Client: The target is bacterial thioredoxin, with this sequence: MATTNLTKENFGSTIEGTDVVLVDFWASWCGPCRRFGPIFEEASGRHDGVVFGKVDTEAEQDLAFALDIQSIPTIMAFRAGVLVFRHSGLLNGAQVDDLVKQVKELDPEKLKEKVREGSAD

The starting nanobody is: EVQLVESGGGLVQAGGSLRLSCAASGFTVGYLAMYWYRQAPGKQRVVVASIGASGSTDYSNSVKGRFTISRDNAKNTVYLQMNSLKPEDTAVYYCARLSVSGLRLLFHWGQGTQVTVSS

Predicted structure:
């Protein structure tokens, strides 16, 4: 199991340096976050080449505010440095696995083209 | 609520310079990528510059070497320094932030600022 703690110092470089990154925004006082944490950790062992990052929103309040985190847990996914998924609430292990699959299937060149044109889905 | 307000446009002679500003509110610049786009009359809106969360920058070939994107996190503002302006740079310039809902990409746009470059 291999999750990585993300802070305002390493968030940008991690996102830009990795093909697929999932991020769990959490806090110790958050009951649903404590239920999601083990699910996220176990998923990290099933998906080689994916960074599973965790942001402690109490320790990283500025980062959480800057990313407009309004409720926790919040899960984000990045493909080739582009934010491609955001969800507030719990996911189960199968949903996390399906998210990873869907994010991996996103073509980085098509994402770059959508960004170039400013095209919404 | 997210808002982006562009300013600094105007009329300028070819070879001149302008500095565009994008004041952001409702979020903090510096943690996600920010973009400048432009739209010439009758054309599609296209990206001309980007600045990433790490501070990395990228430019379209048409502006590379002439335009510089930057940000000031303390002022929550993104800039576009435009040098050696050409008539083909005439366009409305937009600042943008990428967002998502689920897996659906969304863009937050400002209202734009007009740049007109006379020959």
């Amino acid at each position: 199991m291999a999750t990585t703690n993300l802070t305002k110092e390493n968030f940008g470089s991690t996102i830009e340096g990795t093909d697929v990154v999932l991020v769990d925004f959490w806090a110790s006082w958050c009951g649903p976050c404590r239920r999601f944490g083990p699910i996220f950790e176990e998923a990290s062992g099933r998906h080689d080449g994916v960074v599973f990052g965790k942001v402690d929103t109490e320790a990283e309040q500025d980062l959480a505010f800057a990313l407009d985190i309004q409720s926790i847990p919040t899960i984000m996914a990045f493909r080739a440095g582009v934010l491609v998924f955001r969800h507030s609430g719990l996911l189960n292990g199968a949903q996390v696995d399906d998210l990873v699959k869907q994010v991996k299937e996103l073509d980085p060149e098509k994402l770059k083209e959508k960004v170039r044109e400013g095209s919404a889905d | 609520e997210v808002q982006l307000v562009e300013s600094g446009g105007g009329l300028v002679q070819a070879g001149g310079s302008l500095r565009l500003s994008c004041a952001a509110s409702g979020f903090t610049v510096g943690y996600l990528a920010m973009y400048w786009y432009r739209q010439a009359p009758g054309k599609q809106r296209v990206v001309v510059a980007s600045i990433g969360a790490s501070g990395s920058t990228d430019y379209s070939n048409s502006v590379k070497g002439r335009f510089t994107i930057s940000r000031d996190n303390a002022k929550n503002t993104v800039y576009l320094q435009m040098n050696s302006l050409k008539p083909e740079d005439t366009a409305v310039y937009y600042c943008a932030r990428l967002s998502v809902s689920g897996l659906r990409l969304l863009f937050h746009w400002g209202q734009g600022t007009q740049v007109t470059v006379s020959s």

Consultant: All structures and outcomes here come from computational prediction, not measurement, and real binding may differ.

Client: What does Gly26Ala+Leu32Ile do in the binder's CDR1?

Consultant: The pair is predicted to be beneficial and becomes the template, the design to build on and compare against. Ala26 grazes target Phe65, where glycine has no steady partner. Ile32 keeps leucine's contact with target Leu67 but trades Phe78 for Ala66. Binder Thr28, Tyr31 and Ser54 also gain contacts with target Phe65, Asp62 and Gly12, respectively. The loop may fit the target helix better, though neither substitution can be credited alone.

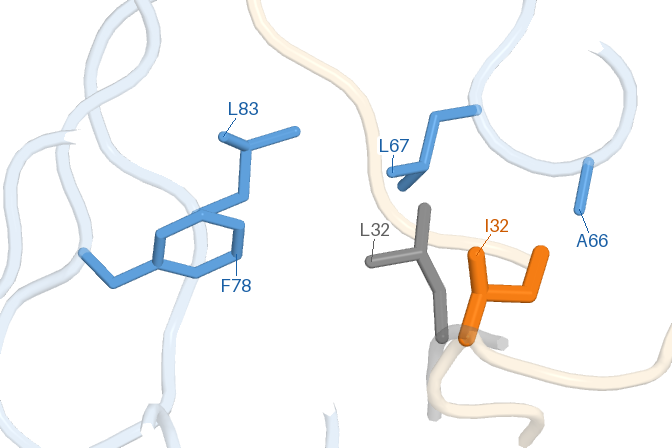
Leu32Ile, with the old side chain gray, the new one orange, and target Ala66, Leu67, Phe78 and Leu83 blue. The close-ups each come from a single predicted structure, whose polar contacts are dashed; the discussion ignores those that don't recur across predictions.

Client: What about Ser54Pro in CDR2?

Consultant: It is predicted to be strongly deleterious. Ser54 rests against target Gly12 and hydrogen-bonds to Glu16 through both backbone and side chain. With proline, no reliable binding arrangement emerges, plausibly because it has neither an amide hydrogen nor a hydroxyl to offer the carboxylate.

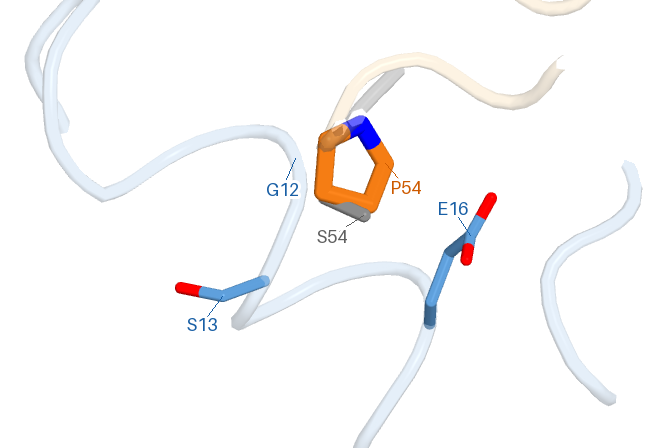
Ser54Pro beside target Gly12, Ser13 and Glu16.

Client: And Leu105Met in CDR3?

Consultant: The predicted effect is positive, so Met105 joins the template. Like leucine, it lies against target Lys114 and forms backbone hydrogen bonds with Asp121, though the packing against Asp121 disappears. A flexible, unbranched chain may fit more comfortably, but the contacts do not explain the gain.

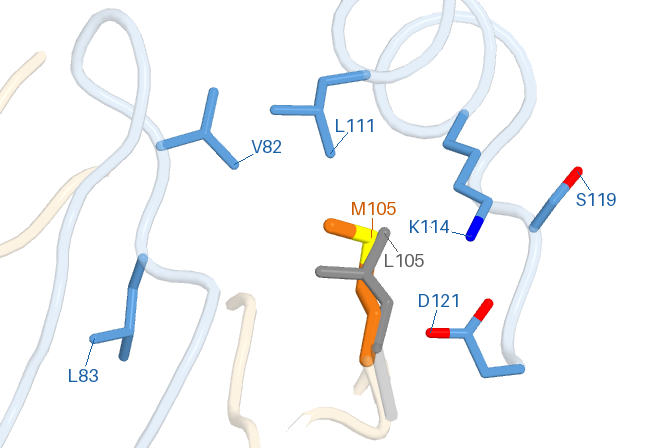
Leu105Met among target residues including Leu111, Lys114 and Asp121.

Client: How does Tyr31Ile in CDR1 fare?

Consultant: It is predicted to be very harmful. Tyrosine spans target Lys8, Asp62, Leu63 and Ala66, whereas isoleucine reaches only the last two. Binder Thr28 also loses target Phe65, and binder Ser54 loses target Gly12. The long aromatic side chain seems to cover a surface too broad for isoleucine.

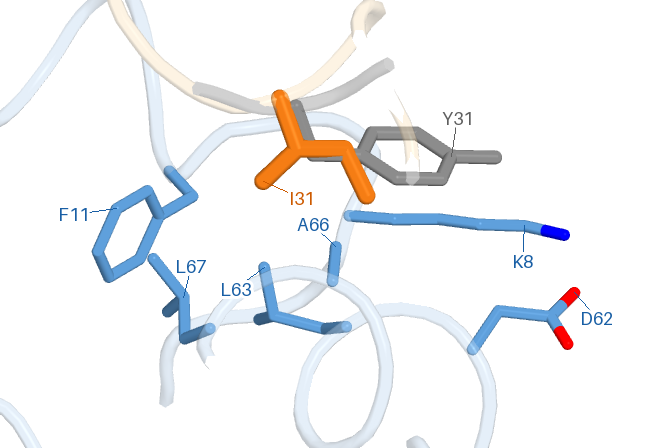
Tyr31Ile with target residues including Lys8, Asp62, Leu63 and Ala66.

Client: And Tyr31Asp at the same position?

Consultant: The predicted effect is strongly negative. This candidate cannot be placed on the target with confidence. Aspartate probably sacrifices the ring's packing while bringing a negative charge toward target Asp62.

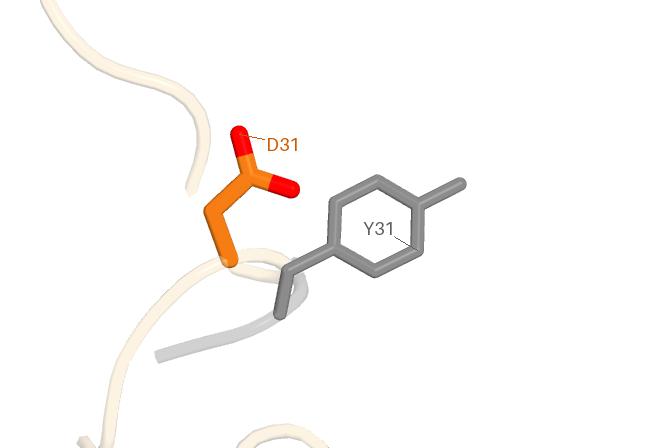
Tyr31Asp, with the old binder laid onto the new pose and no target residue near enough to draw.

Client: What happens with Ser56Trp in CDR2?

Consultant: It is predicted to be harmful. Serine hydrogen-bonds to target Glu16, while tryptophan finds no lasting partner, so its bulk apparently offers nothing in return for the lost bond.

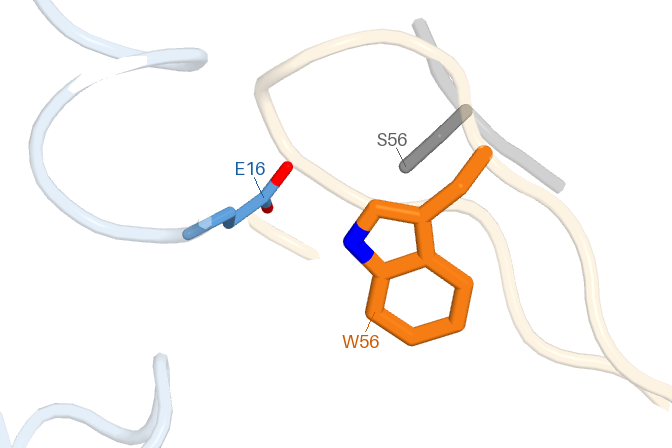
Ser56Trp and target Glu16.

Client: What about Gly52Pro in that loop?

Consultant: This is predicted to be deleterious. Proline presses against target Glu16, which glycine only brushes, but binder Ser56 loses its hydrogen bond to that glutamate. The rigid ring may disturb how the loop presents its donors.

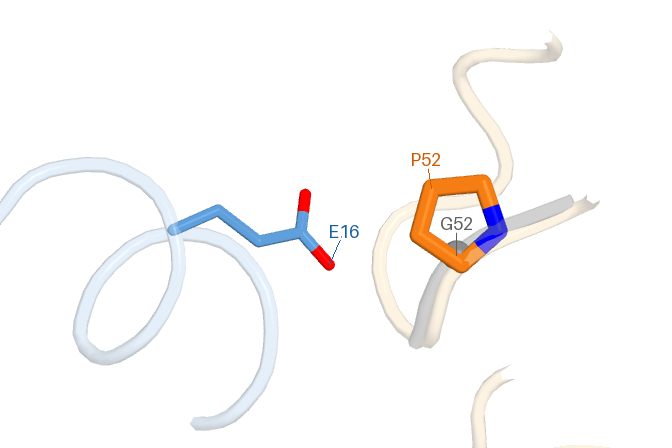
Gly52Pro next to target Glu16.

Client: How about Phe27Val+Phe107Leu, in CDR1 and CDR3?

Consultant: Together they are predicted to be very harmful. Position 27 shifts its glancing contact from target Phe65 to Ala66 and Asp68. Leu107 keeps target Gly118 but exchanges Ser119 for Ala120. Nearby, binder Leu106 gains target Asp121, while binder Met105 swaps target Lys114 for Leu111 and loses one hydrogen bond to Asp121. Removing the flat ring at 107 may unsettle CDR3 along the target's tail, but the two substitutions' effects cannot be separated.

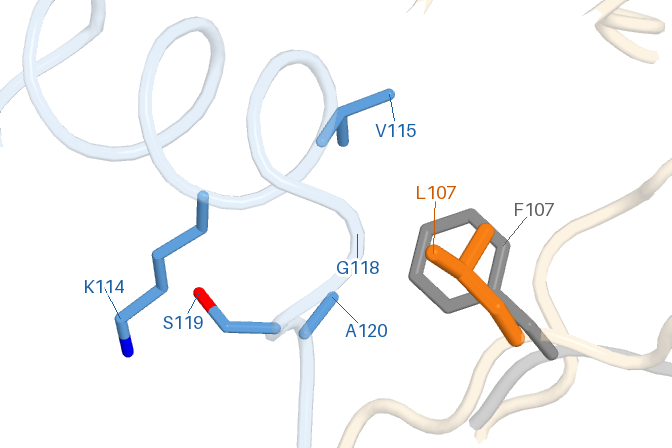
Phe107Leu with target residues including Gly118, Ser119 and Ala120.

Client: And Ser54Asn+Ser56Val in CDR2?

Consultant: The predicted effect is strongly negative. Asn54 touches target Gly12 and Glu16 without serine's hydrogen bonds, and Val56, lacking a hydroxyl, makes no stable contact. Losing the bonds from both serines to Glu16 is the likely cause, though each substitution's share is unknown.

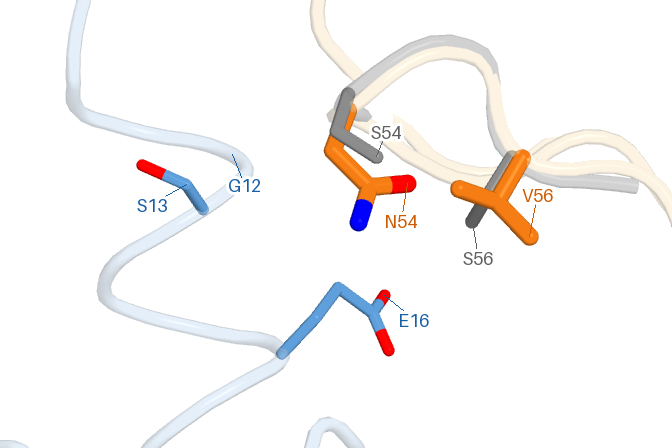
Ser54Asn+Ser56Val near target Gly12, Ser13 and Glu16.

Client: What does Gly102Thr+Phe107Ser do in CDR3?

Consultant: It is predicted to be strongly deleterious, with no trustworthy model of the complex. In the template, Gly102 bonds backbone to backbone with target Arg86, and Phe107 covers target Gly118 and Ser119. Threonine might strain that pairing, and serine removes the aromatic surface; either or both could be responsible.

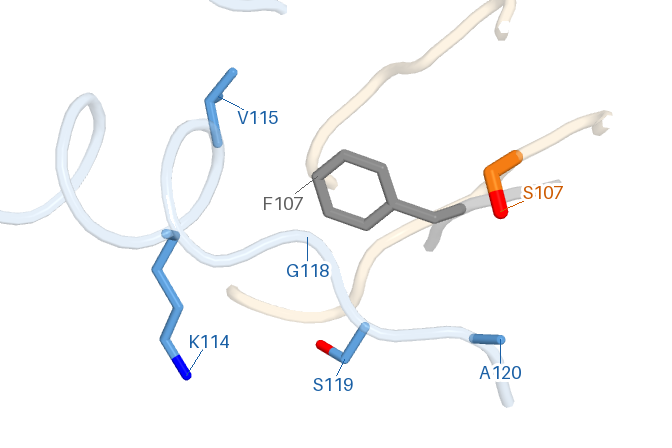
Phe107Ser with target Lys114, Val115, Gly118, Ser119 and Ala120.

Client: What about Ile32Phe in CDR1?

Consultant: It is predicted to be very harmful. Isoleucine nestles against target Ala66 and Leu67, while the phenylalanine candidate has no dependable placement. Both residues are hydrophobic, so the difficulty is probably size or shape.

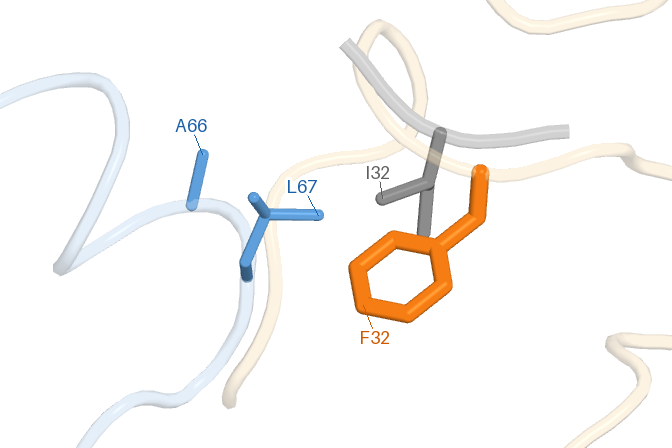
Ile32Phe beside target Ala66 and Leu67.

Client: How does Ser56Glu in CDR2 compare?

Consultant: Its predicted effect is negative. A hydrogen bond to target Glu16 gives way to two neighboring carboxylates, which presumably repel each other.

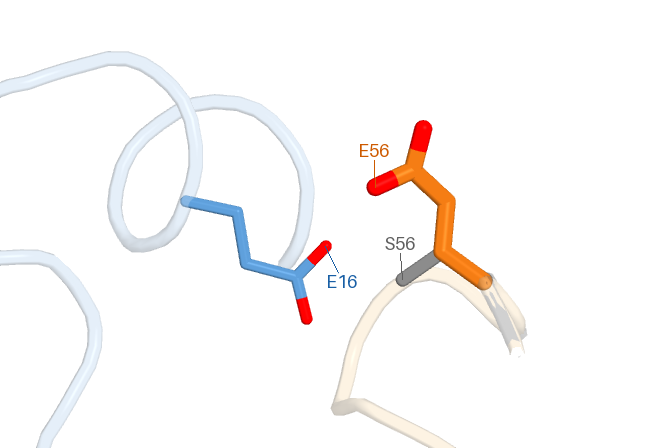
Ser56Glu alongside target Glu16.

Client: And Leu106Gly in CDR3?

Consultant: It is predicted to be strongly beneficial, and this candidate becomes the template. Leucine has no consistent target contact, and glycine only skims target Ala120. However, binder Phe107 gains Ala120, and target Val115 now meets binder Met105 in place of Tyr37. Glycine's backbone freedom may let its neighbors settle against the end of the target.

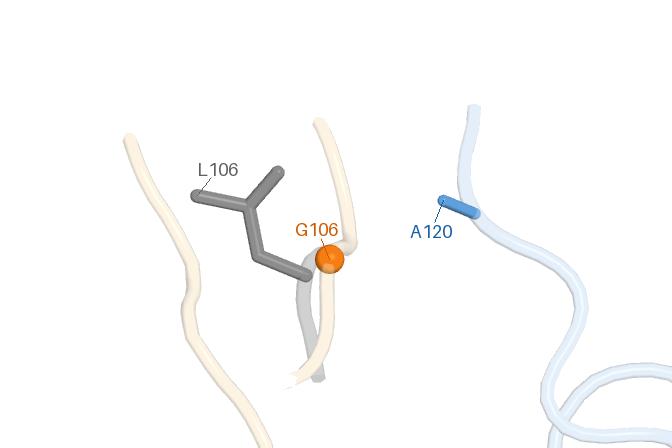
Leu106Gly near target Ala120.

Client: What comes of Tyr35Trp+Met105His, in CDR1 and CDR3?

Consultant: The combination is predicted to be strongly deleterious. Trp35 retains tyrosine's contact with target Val115. His105 keeps the backbone bonds to target Asp121, but leaves Lys114 and Val115 to lie against Val84 and Asp121, hydrogen-bonding to Val84's backbone. Binder Tyr37 and Ser54 gain packing, while Thr28 and Phe107 lose some. A polar ring may suit this spot less than methionine does, although tryptophan could also be at fault.

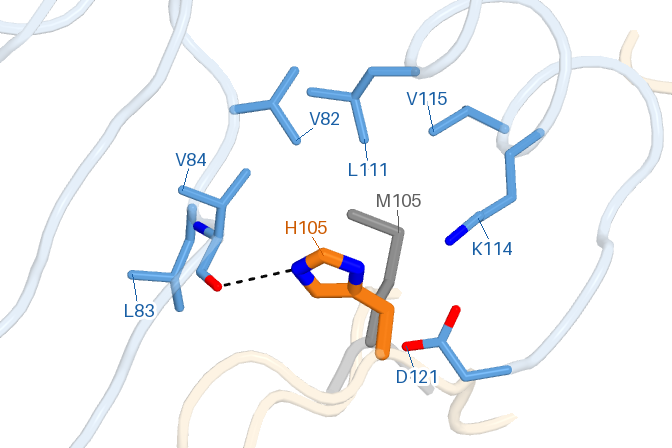
Met105His among target residues including Val84, Lys114, Val115 and Asp121.

Client: What does Ile32Phe do now that the template carries Gly106?

Consultant: The predicted effect is again strongly negative. Either residue touches target Leu67, but with phenylalanine, binder Thr28, Ser54 and Met105 lose target Phe65, Gly12 and Val115, respectively, and Ser54 leans onto target Glu16. The larger ring may nudge the whole binder out of position.

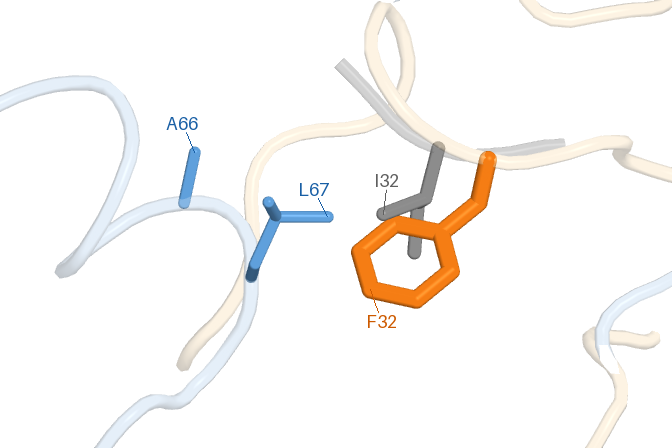
Ile32Phe with target Ala66 and Leu67.

Client: And Ser54Leu in CDR2?

Consultant: It is predicted to be very harmful. Leucine touches target Gly12, Ser13 and Glu16, but binder positions 54 and 56 both stop hydrogen-bonding to Glu16. Binder Thr28 and Met105 lose packing too. Nonpolar contact appears to be a poor replacement for donors around a charged group.

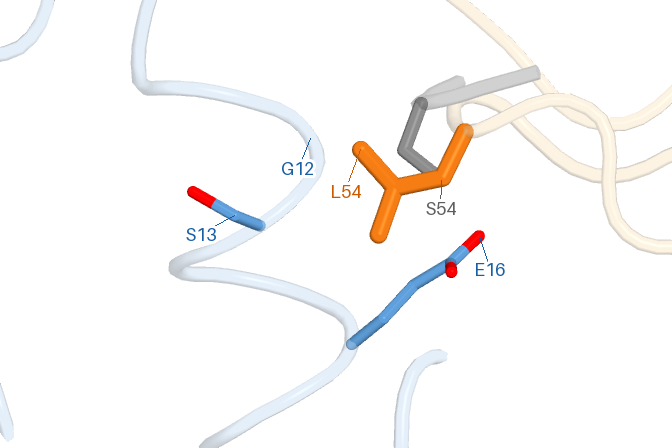
Ser54Leu beside target Gly12, Ser13 and Glu16.

Client: How about Val100Glu in CDR3?

Consultant: This candidate is predicted to be strongly deleterious. Valine lies along the target strand at Leu83, Val84, Phe85 and Arg86. Glutamate forms a salt bridge with Arg86 and keeps Leu83 but loses the middle two, while binder Thr28 loses target Phe65. The charge pair apparently cannot make up for the lost hydrophobic packing.

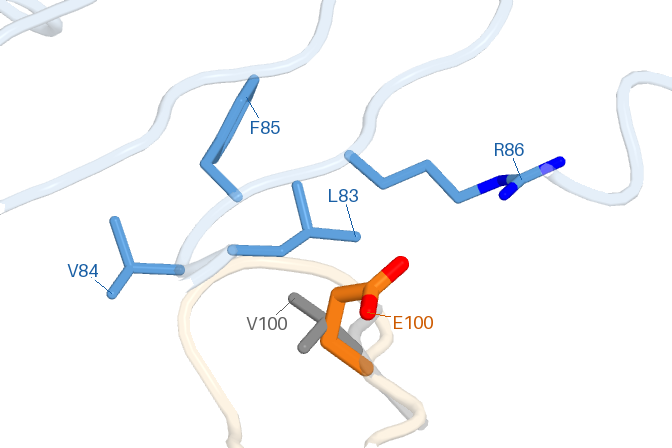
Val100Glu with target Leu83, Val84, Phe85 and Arg86.

Client: And Gly102Ile in the same loop?

Consultant: The predicted effect is strongly negative. Glycine pairs with the backbone of target Arg86, whereas isoleucine leaves the binder without a convincing placement. A branched side chain may crowd the strand or restrict the loop, which would also fit the earlier threonine candidate.

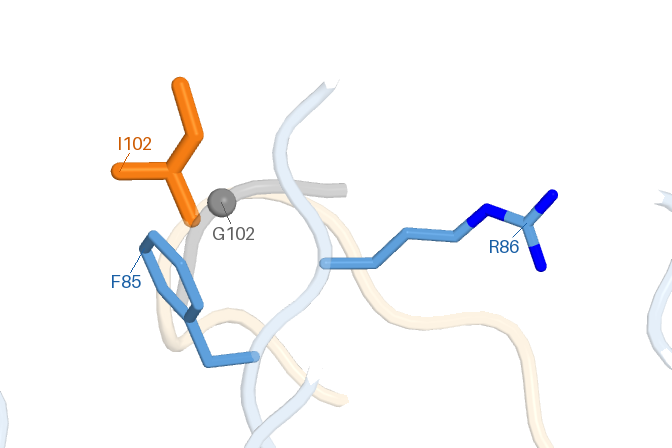
Gly102Ile near target Phe85 and Arg86.

Client: Which design comes out best overall?

Consultant: The template carrying Gly26Ala+Leu32Ile+Leu105Met+Leu106Gly. It is predicted to be far better than the start, and its interface is modelled with confidence.

Its sequence is: EVQLVESGGGLVQAGGSLRLSCAASAFTVGYIAMYWYRQAPGKQRVVVASIGASGSTDYSNSVKGRFTISRDNAKNTVYLQMNSLKPEDTAVYYCARLSVSGLRMGFHWGQGTQVTVSS

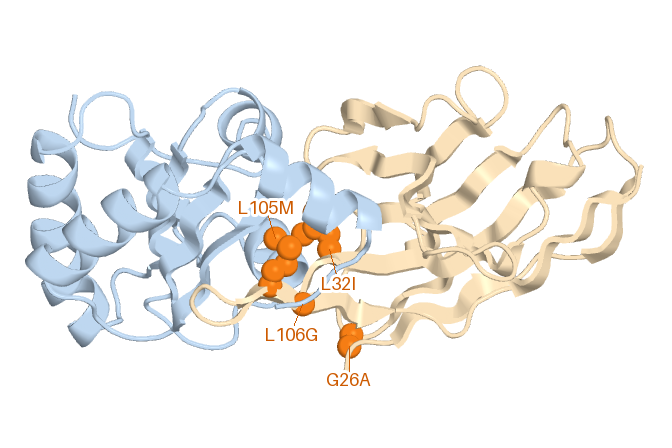
The final complex, with the target pale blue, the binder pale orange and side chains that differ from the start as orange spheres.

Client: What does this target want from a binder?

Consultant: The predictions favor small hydrogen-bond donors around target Glu16, supplied by binder Ser54, Ser56 and the Ala53 backbone, with glycine at 52. Against the target helix bearing Leu63, Ala66 and Leu67, they favor aromatic Tyr31 and aliphatic Ile32.

In CDR3, they favor hydrophobic Val100 and tiny Gly102 along the target strand, then flexible Met105 and Gly106 at the target's tail. Phe107 seems worth keeping, though it changes only in paired substitutions. Framework Tyr37, Val47 and Trp109 also contact the target's end, but their preferences are untested.

The predictions argue against proline at binder positions 52 and 54, losing either serine's hydroxyl, shortening 31, a bulky ring at 32, branching at 102, and acidic residues at 31, 56 or 100. They favor preserving existing hydrogen bonds and close packing over adding new contacts at their expense.